Client: The target is translation initiation factor IF-1 from Mesangiospermae: MKEQKIIYEGLITDALPNGMFQVRLDNEDLVLGYISGKIRRSFIRILLGDRVKIEVSRYDSTKGRIIFRLPPKDSKRIKDSKDTKDSKD

The starting minibinder is: DEEEAYDRFDRAMEEAIPTLSRRIRREGASKAERIAIIQRFLDENPEIRRILEKHGALPILYGFFLSQ

The two are predicted to dock like this:
Amino acid sequence: MKEQKIIYEGLITDALPNGMFQVRLDNEDLVLGYISGKIRRSFIRILLGDRVKIEVSRYDSTKGRIIFRLPPKDSKRIKDSKDTKDSKD
Amino acid sequence: DEEEAYDRFDRAMEEAIPTLSRRIRREGASKAERIAIIQRFLDENPEIRRILEKHGALPILYGFFLSQ
């Protein structure tokens, strides 16, 4: 079997020292996360109460890599980009 | 280039965290033992040590395994 990584969505419930975060997944599991290099490069700050996507390995579900910050409220984007036919200009 | 540096950071963490998790679960019960295991891993992997030092990320590695 090949190693699998699963991407979860969750909430930042605690900001810990040294750039670590406690993330409560939507399934209520707690995961300790660090910020990915991609987010660090973008200078995006992760704060308490932010919703995030976190990448977690099947073999160590207690630690993960935060890979994306979700919008705080208004999510206009649907994952499937093929059906987007709204155009104004 | 900064993009390559952050990619190397991600790869370094992908290698370090699973390896240290396995070693610490087997060998490291006390804080001092975990520090020694982390230091030994970094000595064995000087390229990873250098990458993490550049990003100020050594404290993340210690924090992952020294926090209770």

Consultant: The structures and binding effects that follow, however plausible, are predictions rather than measurements.

Client: The first candidate is F9R/I60V. Binder Phe9, in helix 1, rests against the target's Tyr34, Gly37 and Arg40; Ile60, in helix 4, meets target Met20. Would it bind weaker or stronger than the starting design, our reference?

Consultant: Weaker, the predictions suggest. Arg9 hydrogen-bonds to target Ile35's backbone but brings positive charge near Arg40, while Val60 shifts to target Tyr34. Repulsion and lost aromatic packing may contribute, though the mutations' effects cannot be separated.

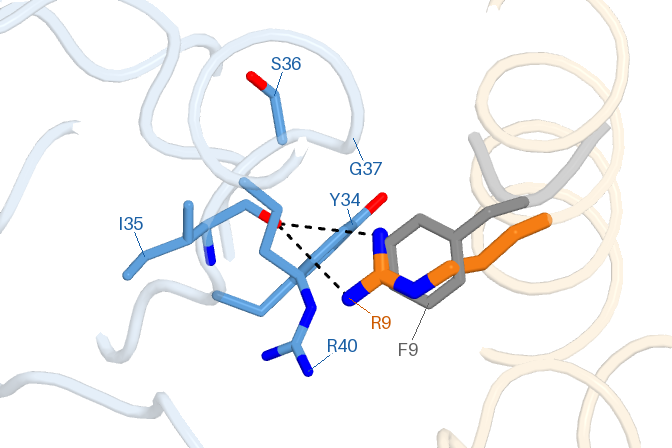
F9R, old side chain gray and new orange, with target Tyr34, Ile35, Gly37 and Arg40 in blue. Dashes in these pictures mark polar contacts in a single prediction; the text counts only contacts that most of the models share.

Client: Binder Phe64, in helix 4, contacts target Met20, Leu32, Gly33, Tyr34 and Lys63. Is F64H a gain, a loss or neutral?

Consultant: A large predicted loss. No reliable bound arrangement emerges, so the new contacts are unknown. Histidine is probably too polar for this mostly hydrophobic patch.

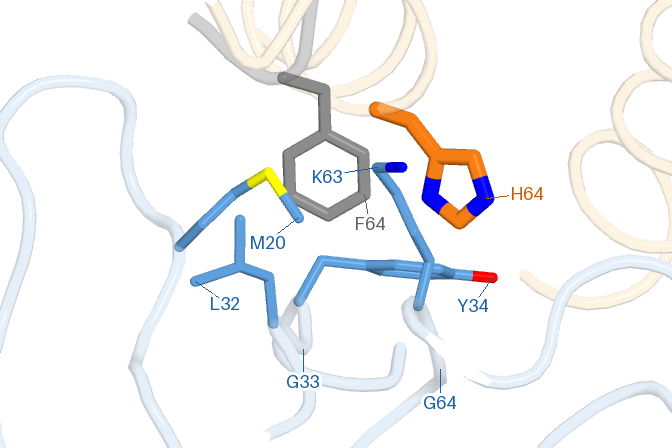
F64H with target Met20, Leu32, Tyr34 and Lys63.

Client: The binder's neighbouring Gly63 just grazes target Met20. How does G63S affect the bound state?

Consultant: Its modelled stability is essentially unaltered. Serine hydrogen-bonds to target Asn18 and leans on Met20, but the bond may merely replace one with water. Glycine stays.

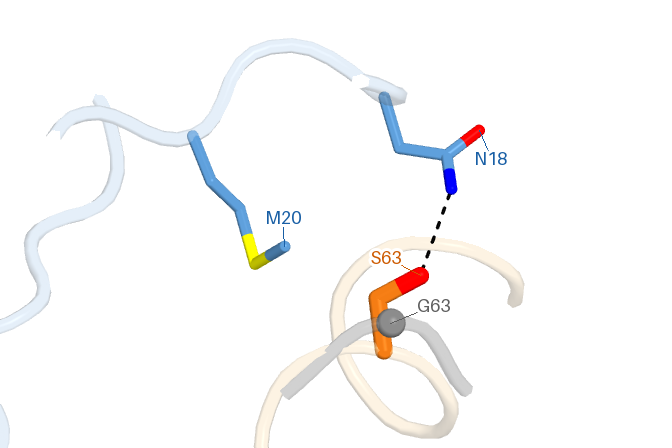
G63S with target Asn18 and Met20.

Client: Returning to Phe64 on the hydrophobic patch, is binding preserved, improved or reduced following F64P?

Consultant: Reduced, in the prediction. Proline keeps only target Met20 and Lys63, and binder Ile17 loses target Tyr34. Proline covers less surface and may also distort helix 4.

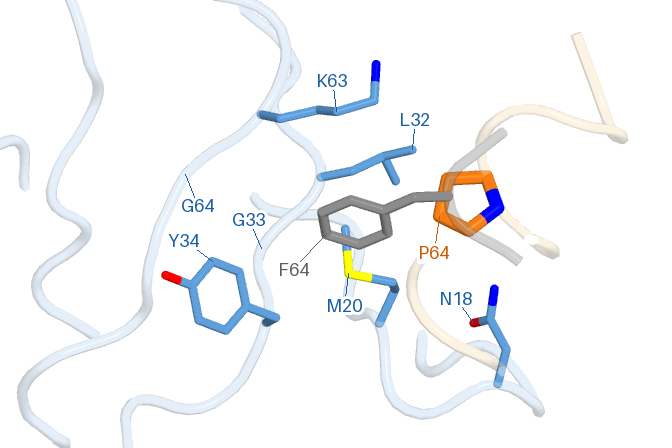
F64P with target Met20, Leu32, Tyr34 and Lys63.

Client: Binder Glu14, in helix 1, forms salt bridges with target Lys5 and Arg65; Ser67, in helix 4, brushes target Leu32. Does E14A/S67D undermine what the reference does well?

Consultant: No, it is predicted to keep pace, and the reference stands. Ala14 only skims target Lys5 and Tyr34, and Asp67 finds no lasting partner. The bridges may be worth little, as is common near solvent, unless the second mutation compensates.

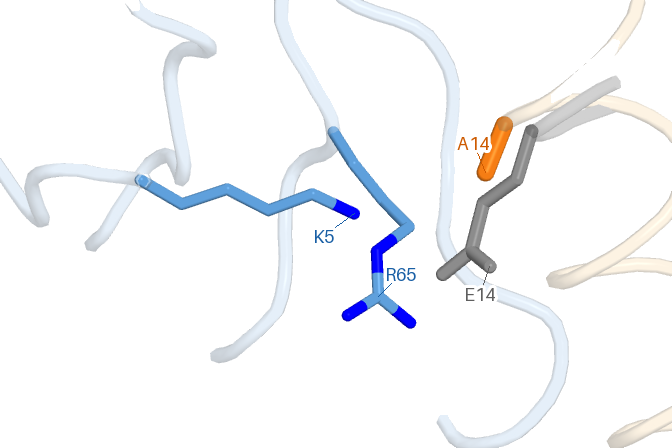
E14A with target Lys5 and Arg65.

Client: F64V replaces the ring that spans the target's Met20 and Leu32 patch. Would it bind weaker or stronger?

Consultant: Weaker is the expectation. Valine reaches only target Lys63, and binder Phe9 loses target Tyr34. Being hydrophobic seems insufficient when the side chain is this short.

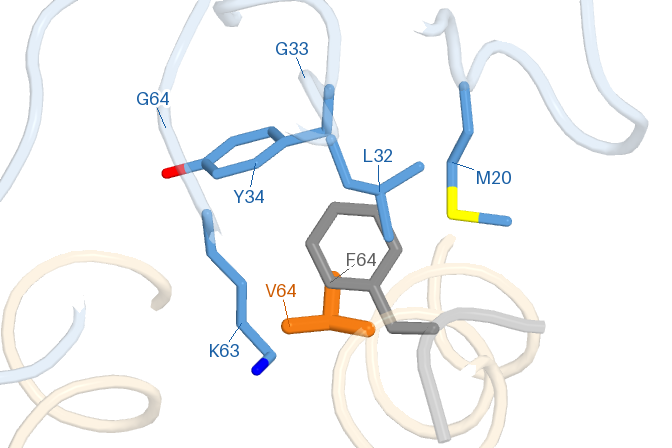
F64V with target Met20, Leu32, Tyr34 and Lys63.

Client: E14K/P59L changes the glutamate bridging target Lys5 and Arg65, plus binder Pro59, in helix 4, which lies against target Asn18. Gain, loss or neutral?

Consultant: A computed loss. Leu59 still meets Asn18, but Lys14 puts positive charge beside target Arg65. Reversing the charge may cost more than removing it, although losing the rigid proline could also matter.

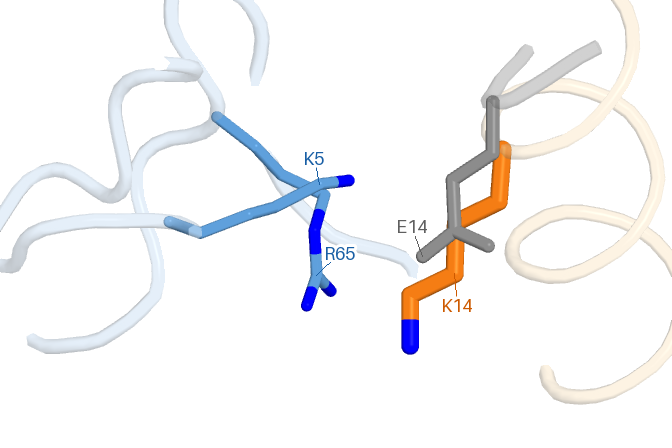
E14K with target Lys5 and Arg65.

Client: F64M puts a flexible chain where the ring meets the hydrophobic patch. How would you characterise its impact on the bound state?

Consultant: The bound state is predicted to be stabilised, and this becomes the reference. Met64 holds target Met20, Leu32 and Lys63 while giving up Gly33 and Tyr34. A long, adaptable side chain probably fits more comfortably than a rigid ring.

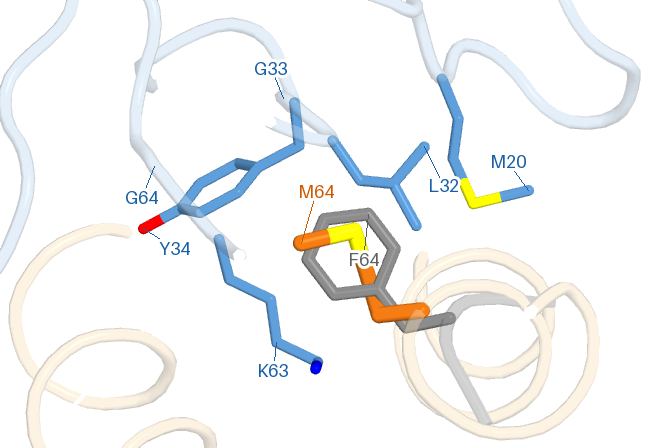
F64M with target Met20, Leu32, Tyr34 and Lys63.

Client: In this reference, binder Phe9 lies against target Tyr34, Gly37 and Arg40, and binder Ile60 now meets Tyr34 too. Is binding preserved, improved or reduced following F9D/I60A?

Consultant: Sharply reduced, by prediction, with no dependable complex to inspect. Removing two hydrophobic side chains probably strips packing around Tyr34, and aspartate would be costly to bury. Neither mutation can be blamed alone.

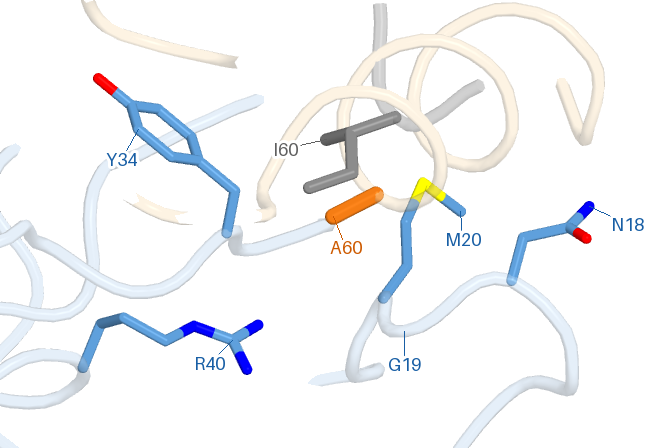
I60A with target Asn18, Met20, Tyr34 and Arg40.

Client: Binder Ile24, in helix 1, has no consistent contact with the target. Does I24V undermine the reference?

Consultant: No, modelled binding keeps pace. Valine also stays clear of the target, which probably explains the indifference. Isoleucine is retained.

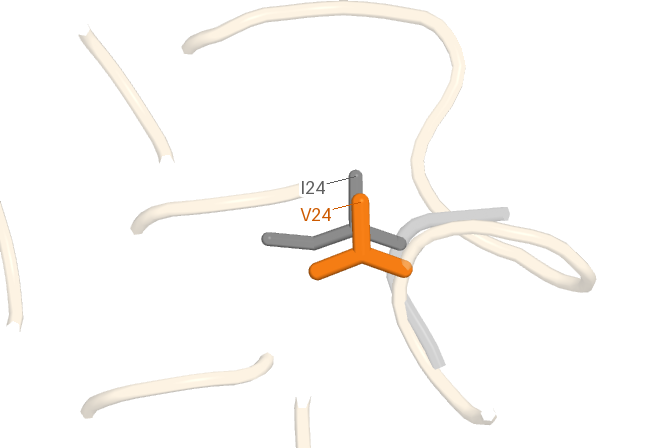
I24V, with no target residue near enough to draw.

Client: G63V/M64A alters binder Gly63, which grazes target Met20 and Leu32, and binder Met64, which presses on both and on target Lys63. Weaker or stronger?

Consultant: Weaker, according to the predictions. Val63 settles against Met20, but Ala64 reaches only Lys63. That fits the other short replacements at position 64, though valine may share responsibility.

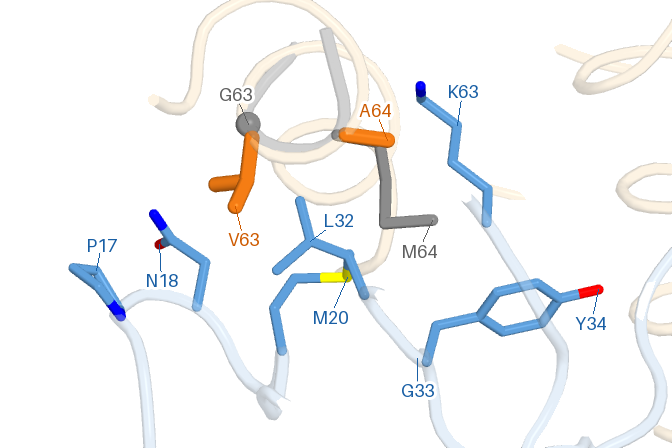
G63V/M64A with target Met20, Leu32 and Lys63.

Client: How would you label M64L, replacing that same methionine on target Met20, Leu32 and Lys63: gain, loss or neutral?

Consultant: Neutral, as computed. Leucine keeps those partners, suggesting that aliphatic character and reach matter more than sulfur. Methionine remains in the reference.

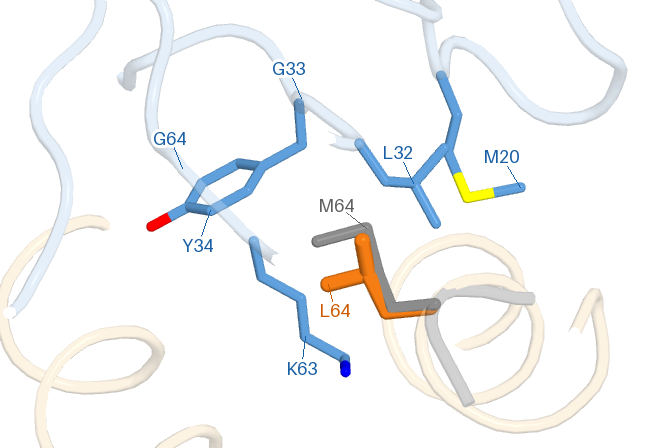
M64L with target Met20, Leu32 and Lys63.

Client: Binder Asp1, in the terminal loop, has no regular target partner, and His55, in helix 3, only brushes target Arg40. What does D1S/H55F do to the bound state?

Consultant: It stabilises the modelled complex, so both mutations join the reference. Ser1 stays unengaged and Phe55 still only brushes Arg40. Binder Met64 gains target Gly33 and Tyr34 but loses Met20. Contacts at the mutated positions don't explain the gain.

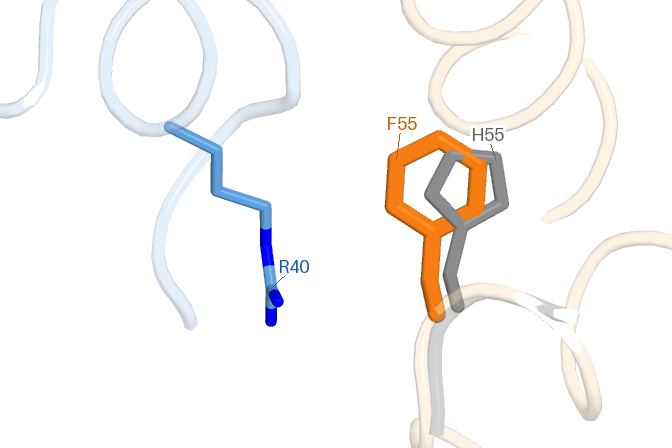
H55F with target Arg40.

Client: Binder Ala32 and Gln39, in helix 2, make no lasting target contact. Does A32R/Q39E preserve, improve or reduce binding?

Consultant: Predicted binding is preserved. Neither new charge engages the target, probably because both lie outside the interface. The reference is unchanged.

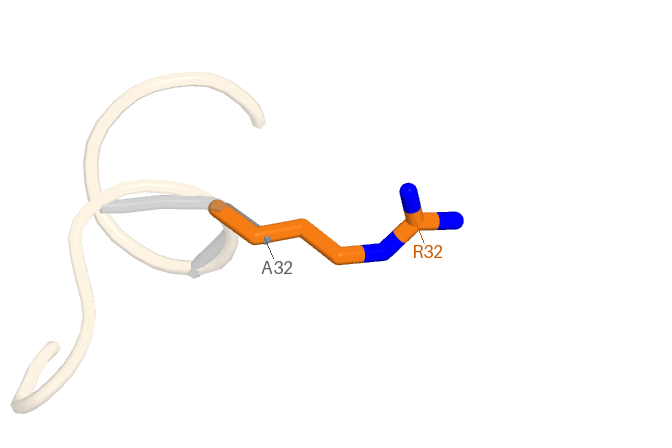
A32R, with no target residue close enough to show.

Client: Binder Pro18, in helix 1, rests on target Glu3, while Lys31, in helix 2, has no stable target partner. Does P18A/K31R undermine the reference?

Consultant: No, it is expected to keep pace, without replacing it. Ala18 and binder Ser21 lean on target Tyr59, Arg31 stays free, and Met64's backbone hydrogen-bonds to target Lys63. Meanwhile, target Arg65 loses its salt bridge with binder Asp10 and its packing with Glu14. These changes may cancel.

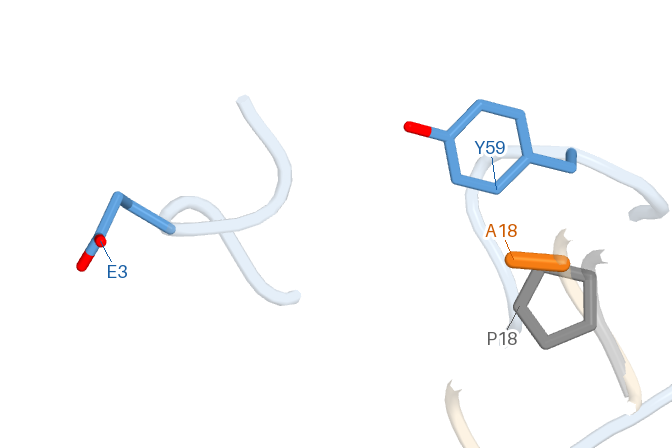
P18A with target Glu3 and Tyr59.

Client: R11E/P18A again removes the proline on target Glu3, and also changes binder Arg11, a helix 1 residue without a firm target contact. Weaker or stronger?

Consultant: Probably neither; the predictions are roughly equal, so the reference stays. Glu11 is unengaged, Ala18 again meets target Tyr59, and the same Arg65 contacts disappear. In possible compensation, binder Met64 regains target Met20, and binder Glu14 no longer sits near the like charge of target Glu55.

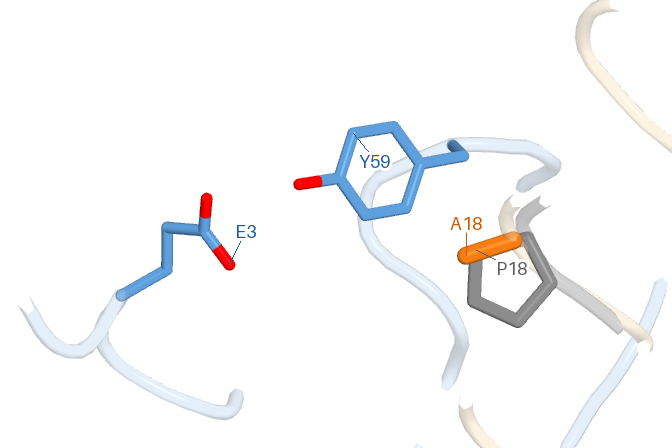
P18A beside target Glu3 and Tyr59.

Client: Binder Glu27, in helix 1, makes no persistent target contact, and Ile60 lies against target Tyr34. Is E27A/I60T a gain, a loss or neutral?

Consultant: A predicted gain, and both mutations are kept. Ala27 stays off the target, while Thr60 hydrogen-bonds to target Asn18's backbone. Binder Met64 recovers target Met20, although binder Phe9 loses target Tyr34. The new bond may help seat helix 4, but removing Glu27 could contribute too.

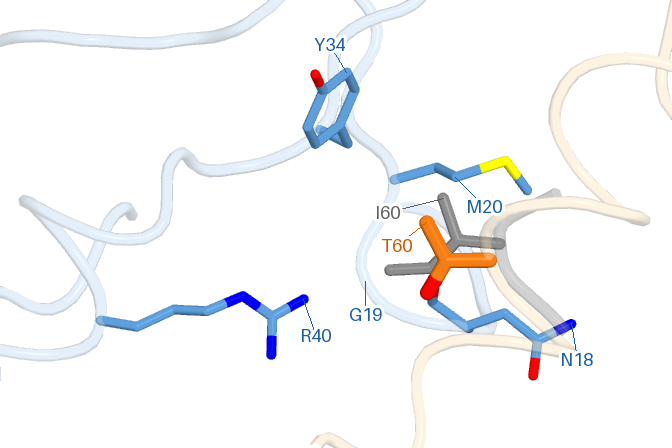
I60T with target Asn18, Met20 and Tyr34.

Client: Which design is best overall?

Consultant: The one carrying D1S/E27A/H55F/I60T/F64M, predicted to bind far better than the start: SEEEAYDRFDRAMEEAIPTLSRRIRRAGASKAERIAIIQRFLDENPEIRRILEKFGALPTLYGMFLSQ

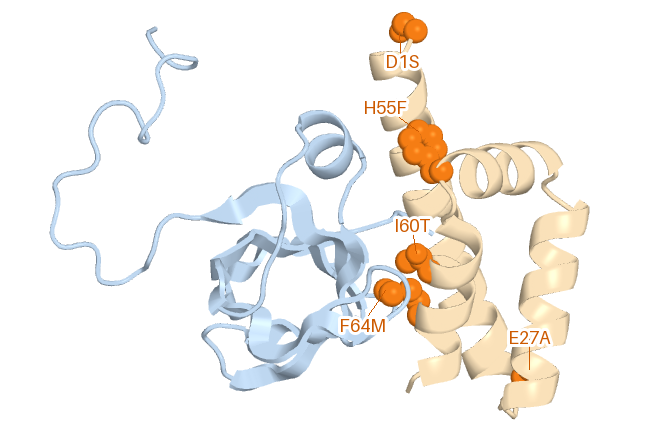
The final complex, target pale blue and binder pale orange, with side chains that differ from the start as orange spheres.

Client: What does this target want from a binder?

Consultant: The predictions favor an interface carried by helices 1 and 4. In helix 1, Tyr6 and Phe9 cover target Gly37 and Arg40, while Met13 and Ile17 cover target Tyr34. Acidic side chains complement the target's basic ones: binder Glu3 pairs with Arg41, Asp10 with Arg65, and Glu14 with Lys5 and Arg65, although Glu14's bridges appear dispensable.

In helix 4, the clearest preference is methionine or leucine at position 64, reaching the patch around target Met20 and Leu32. Threonine at 60 offers a hydrogen bond to the target's backbone, though its benefit is never isolated.

The predictions argue against histidine, proline or short side chains at 64. With less certainty, because those mutations come paired, they also discourage charge at 9 and positive charge at 14.